Editing a minibinder against a ParB/Sulfiredoxin domain-containing protein

The target is a ParB/Sulfiredoxin domain-containing protein from a viral metagenome.

Target sequence: MNESIDSIQTSIALGLFNTKQQAINAHKKAKRVLFPLEYSNNFLDNFRSVRLSSVPYPTKDRQRGQADLDSVEFHRRKLRETGTTEPIWIAQKGNLHILLDGAHRLAAAARENIKQLPAYIVTVKV

Starting binder: MPIFLFKDFEDPDNVRDQLIILLEYAEKNKEKLKSKKLKKAMKKAKKFLKKHPKFGKKDLEKGKKLFRDLLRNI

Structure prediction before any mutation:
């Protein structure tokens, strides 16, 4: 059973579950799929506009921004070498898909024009 | 399909952008959703976005609440 602490914390912060235990249980039931990144142009455009913009500088925020860029570049190299990444985590509520974990992997995939990634799908009741 | 990035949810500009995107999704799908709670959440989000053309740090928690209220009712 695969779990992501960051994914669980994000799902709780977004209010997708009423309790932490409900979030944990839903993550334990997640299904692993190959998630199509071309499914929605709005998905890629929104993701690019949020994640690929520069982090505000100067100071500590600049250092964090460089770490984000370094992480994206690491995942880009991994994609070029292996064709894949560790699965990202996505909540699905009806037709809505929400990234819970894997922002740098997804940004890297977008920049490498990768058409799909492995993902764990956490189902949220409509 | 809108995608929300949690690690950037502490950035007021990102919260504002994500709220706009989710609101646009709700607008395009409101006929299917047919929810009084959703329509109320949309009205609150629209009003807040009009009053605040930019979000500062003081707008962060209200923006997050509006986003969660929209998402909960979709």

All structures and binding outcomes here are computer predictions, not measurements.

1. Problem: Is the starting binder with P2A, in a loop, and L5E, in its strand, predicted to bind more strongly? Solution: No, it appears comparable. Position 2 still only grazes the target. L5 lies against target F47 and L99, whereas E5 meets L99 and A103. The binder shifts and finds other contacts, including F4 with target I98, which may offset the lost leucine. Neither edit is kept.

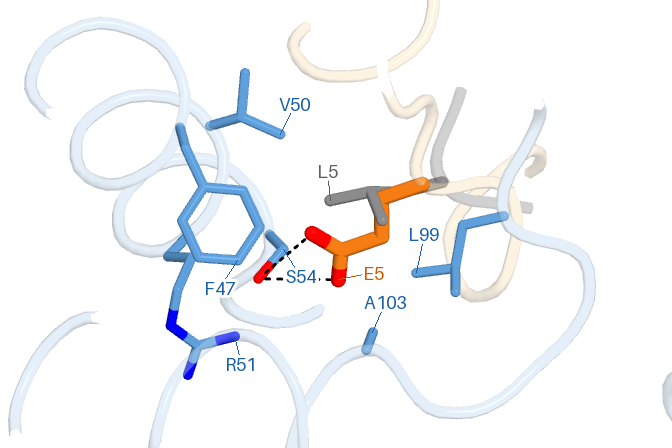
L5E near target F47, L99 and A103, with the old side chain gray, the new one orange and target residues blue. The close-ups each come from a single predicted structure, whose polar contacts are dashed; some don't hold up in repeat predictions, and the text doesn't count them.

2. Problem: Summarise the predicted binding consequence of L22I, in the first helix. Solution: Binding is essentially unaltered. L22 brushes target L96, while I22 has no lasting contact in a shifted pose. So light a touch probably contributes little, and the starting design stays.

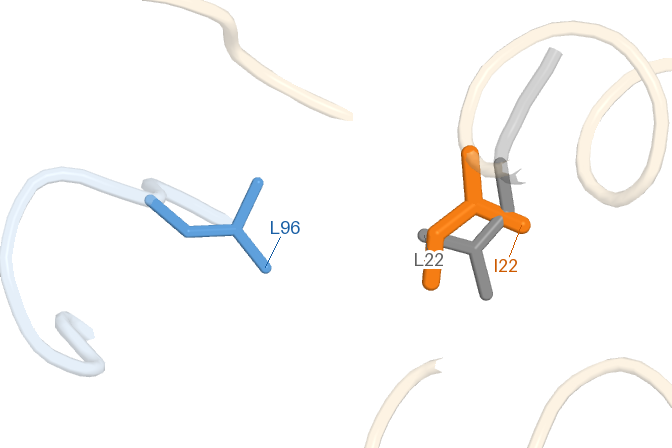
L22I beside target L96.

3. Problem: Can R68K, in the third helix, out-bind the best design so far in the model? Solution: No, it ties. Arginine rests on target L14, whereas lysine hydrogen-bonds to the backbone of target A13, and binder F4 gains target L106. The exchange seems even, and R68 stays.

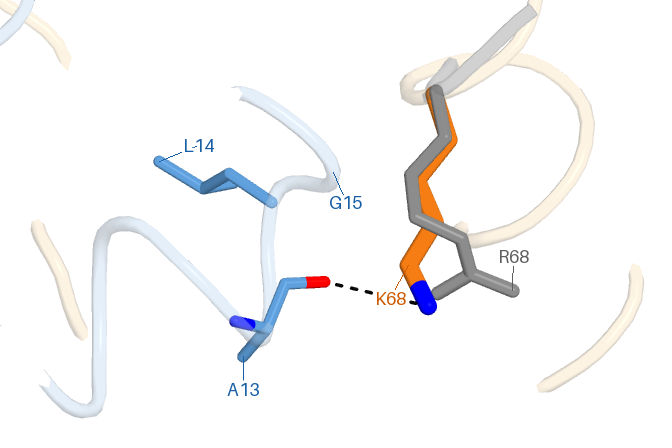
R68K near target A13, L14 and G15.

4. Problem: Should K7T, in the loop after the strand, be considered a predicted downgrade? Solution: No, it is a large upgrade. K7 barely reaches target A103, and T7 barely reaches target L14, so the larger changes lie elsewhere. The binder resettles: M1 and I3 gain backbone hydrogen bonds to target N95 and P2 meets target Y39, although L71 leaves target I98. Removing the long, charged lysine may let the strand seat better. K7T is carried forward.

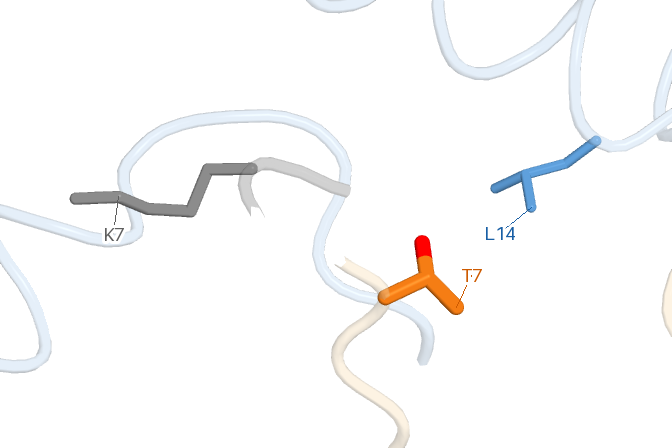
K7T near target L14, with the old binder overlaid on the new pose.

5. Problem: Is L71M, in the third helix, predicted to bind more strongly than the best design so far? Solution: No, it appears comparable. Methionine keeps leucine's contact with target L16 and its backbone bond to K93, and also reaches G15, L96 and I98. Binder R72, however, loses its own bond to target K93. Either greasy side chain seems adequate, and L71 stays.

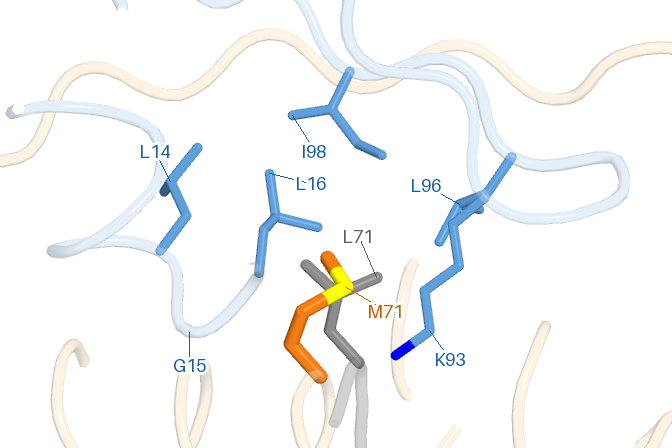
L71M among target L16, K93, L96 and I98.

6. Problem: Summarise the predicted binding consequence of F4Y, in the strand. Solution: Binding is reduced. F4 nestles among target F35, S40, F43, H97, L99 and L106, of which tyrosine retains only F35 and H97. This largely hydrophobic pocket probably accommodates the added hydroxyl poorly. F4 stays.

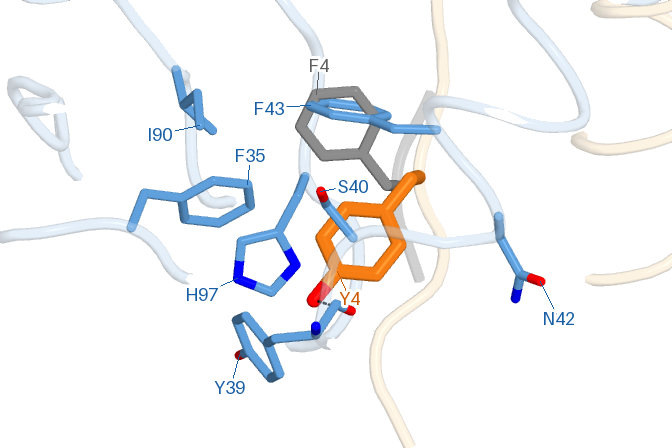
F4Y among target F35, S40, F43 and H97.

7. Problem: Can L71A, in the third helix, out-bind the best design so far in the model? Solution: No, it falls far short. Alanine keeps the backbone bond to target K93 but loses target L16, and binder M1 and Y25 lose their contacts with target N95. Since methionine is tolerated, the position appears to need hydrophobic bulk. L71 stays.

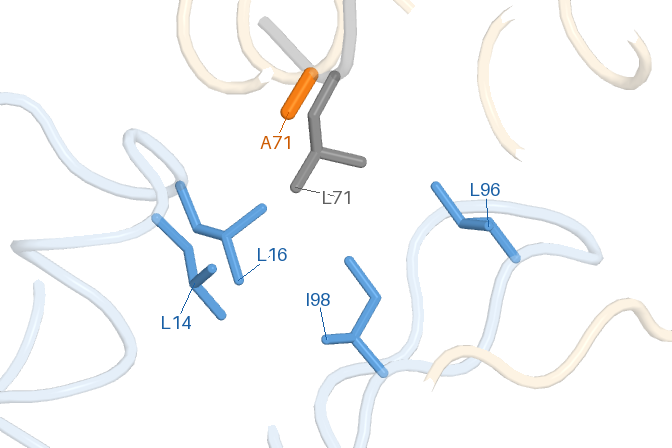
L71A near target L14, L16, L96 and I98.

8. Problem: Should I3V, in the strand, together with I74V, at the C-terminus, be considered a predicted downgrade? Solution: No, it is an upgrade. V3 preserves isoleucine's backbone pairing with target N95 and H97 and its contact with L96, as suits another strand-favoring residue. I74 only skims the target, whereas V74 makes a backbone hydrogen bond to target K93. Binder L71 also regains target I98. Neither edit can be credited alone, and both are carried forward.

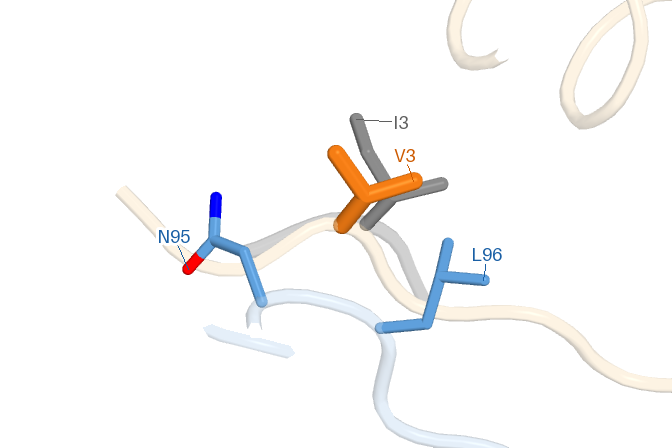
I3V beside target N95 and L96.

9. Problem: Is Y25R, in the first helix, predicted to bind more strongly than the best design so far? Solution: No, it appears to bind far more weakly. Both side chains touch target L96, but the pose moves and binder L22 loses its contact with that leucine. An aromatic ring may cover this greasy spot better than a flexible, charged chain, though the contacts hardly explain so large a drop. Y25 stays.

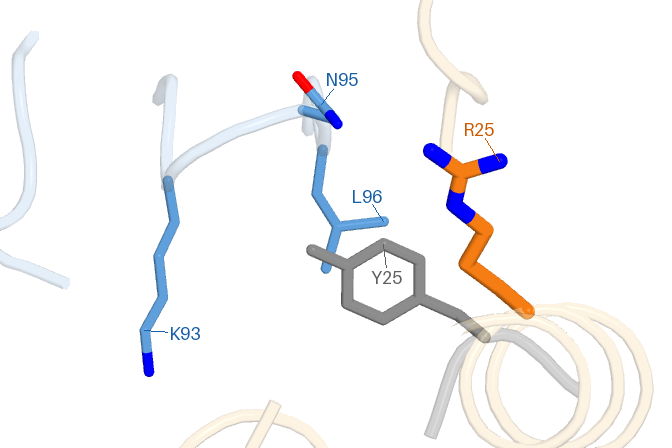
Y25R near target K93, N95 and L96.

10. Problem: Summarise the predicted binding consequence of F6Y, just past the strand. Solution: Binding is enhanced. Tyrosine keeps phenylalanine's contacts with target F43, F47, L99 and A103 and adds N46, to which binder Q18 now hydrogen-bonds. This site plausibly has a polar rim that accepts a hydroxyl while the ring stays against hydrophobic residues. F6Y is carried forward.

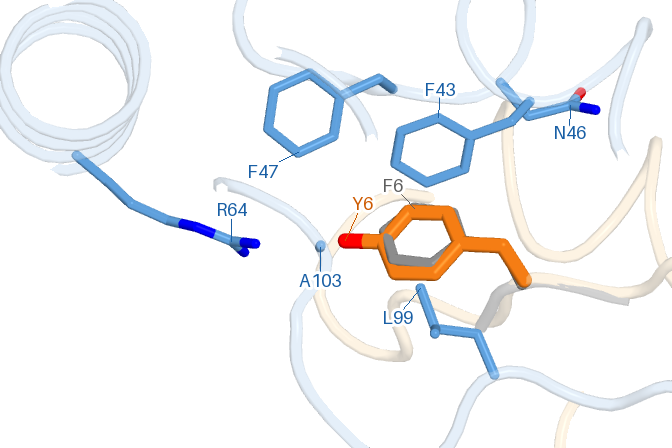
F6Y among target F43, N46, F47, L99 and A103.

11. Problem: Can T7L, in the loop after the strand, out-bind the best design so far in the model? Solution: No, it ties. Threonine and leucine both rest on target L14. The binder gains contacts with target A13 and G15 but gives up others with N42 and N46. The tie suggests that the earlier gain at this position owes more to removing lysine than to threonine itself. T7 stays.

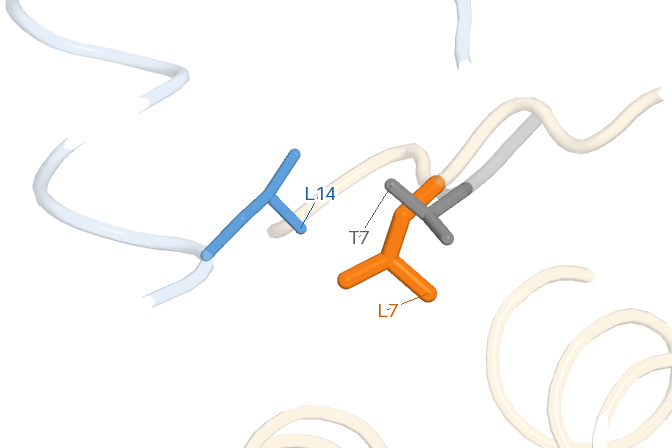
T7L beside target L14.

12. Problem: Should Y6K, just past the strand, be considered a predicted downgrade? Solution: Yes, a large one. Lysine still touches target F43 and F47 but loses N46, L99 and A103, and brings a positive charge close to target R51. The salt bridge from binder D11 to that arginine disappears. Losing the ring and adding repulsion probably both hurt. Y6 stays.

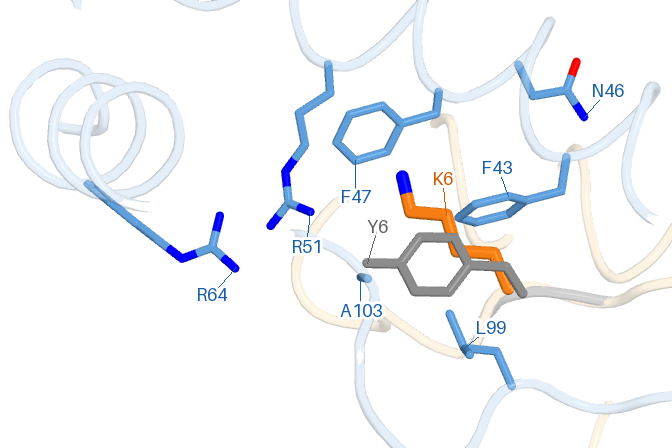
Y6K near target F43, F47, R51 and L99.

13. Problem: Is F4I, in the strand, predicted to bind more strongly than the best design so far? Solution: No, it appears to bind far more weakly. Isoleucine holds target F35, F43 and H97 and gains F47, but loses Y39, S40, L99, L106 and a backbone bond to N42. Binder Y6 also slips off target F43 and N46. With tyrosine weaker too, the pocket seems to want a flat, wholly nonpolar ring. F4 stays.

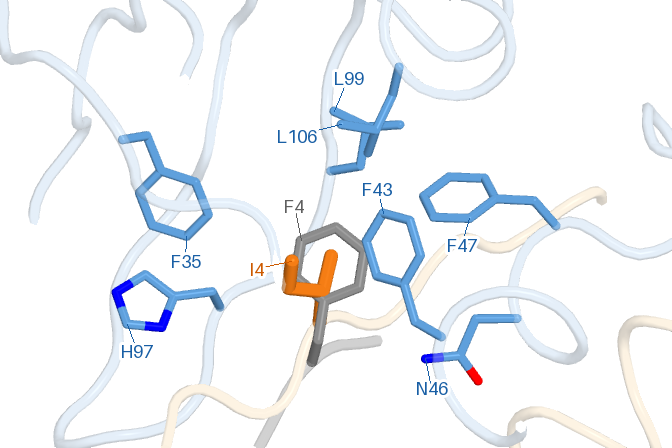
F4I among target F35, F43, F47, H97, L99 and L106.

14. Problem: Summarise the predicted binding consequence of R72K, in the third helix. Solution: Binding is essentially unaltered. Both residues hydrogen-bond to target K93 through their backbone, which probably explains why this charge-preserving swap matters so little. R72 stays.

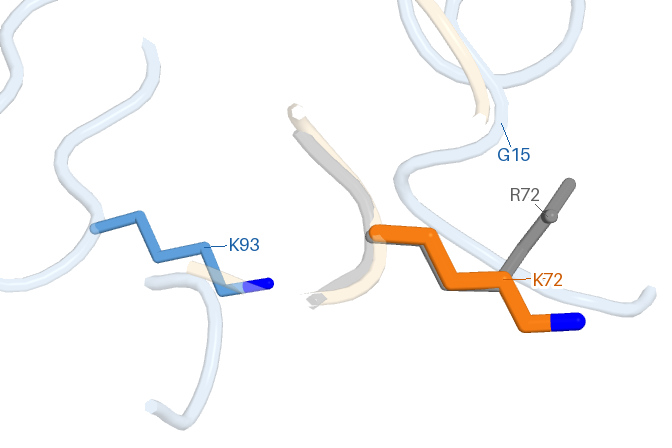
R72K near target G15 and K93.

15. Problem: Can N14Q, in the first helix, out-bind the best design so far in the model? Solution: No, it falls short. Asparagine hydrogen-bonds to the backbone of target N46, whereas glutamine merely grazes target R51. Binder Y6 loses target N46 and F47, and binder E10 loses its salt bridge to target R64. The extra methylene probably carries the amide out of position. N14 stays.

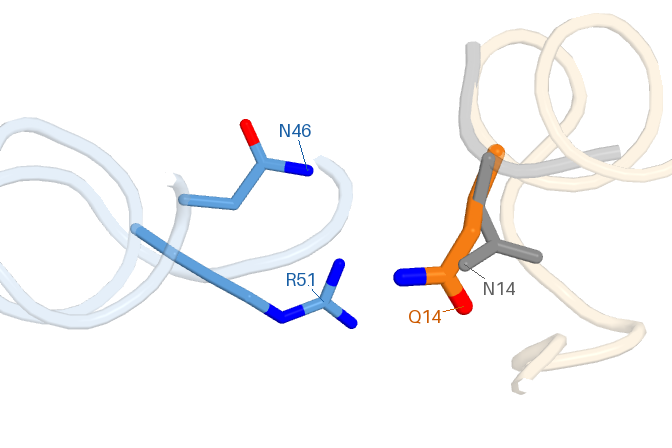
N14Q near target N46 and R51.

16. Problem: Should K57L, in the third helix, be considered a predicted downgrade? Solution: No, it is essentially a lateral move. K57 forms a salt bridge with target D61 but also lies near the like-charged target R48, while leucine makes no persistent contact. Attraction and repulsion may roughly cancel, and K57 stays.

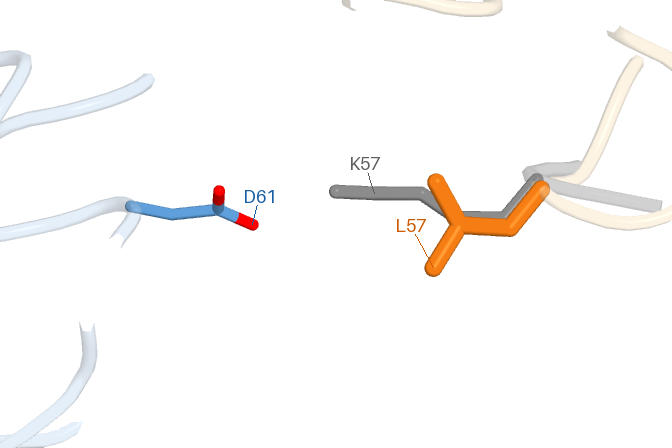
K57L near target D61.

The best design overall carries I3V, F6Y, K7T and I74V. It is predicted to bind far better than the start, with a confidently modelled interface.

Final binder: MPVFLYTDFEDPDNVRDQLIILLEYAEKNKEKLKSKKLKKAMKKAKKFLKKHPKFGKKDLEKGKKLFRDLLRNV

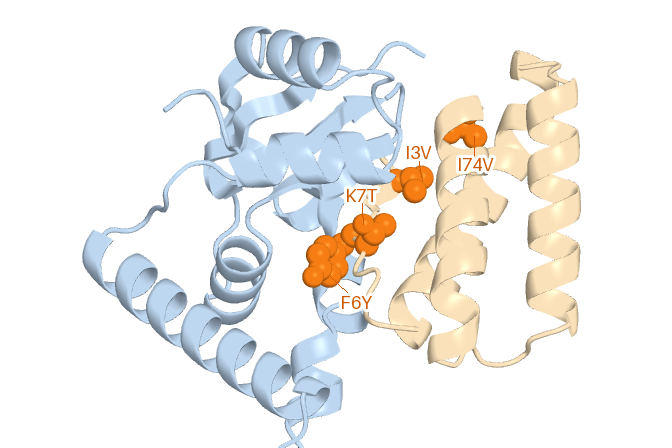
The final complex, with the target pale blue, the binder pale orange and side chains that differ from the start as orange spheres.

The predictions favor a binder whose strand, at positions 3 to 5, pairs with the backbone of target N95, H97 and L99. Binder position 4 does best with phenylalanine, in the pocket formed by target F35, F43, L99 and L106. Position 6 favors an aromatic ring against target F43 and F47, with tyrosine ahead of phenylalanine. Position 7 accepts uncharged threonine or leucine.

Around this core, the model favors a sizeable hydrophobic side chain at binder position 71 against target L16, tyrosine at 25 over target L96, and asparagine at 14 for the backbone of target N46. Binder D8, E10 and D11 pair with target R64 and R51, though they are not varied here. The substitutions tried at 22, 57, 68 and 72 make little predicted difference. The predictions argue against tyrosine or isoleucine at 4, lysine at 6 or 7, glutamine at 14, arginine at 25 and alanine at 71.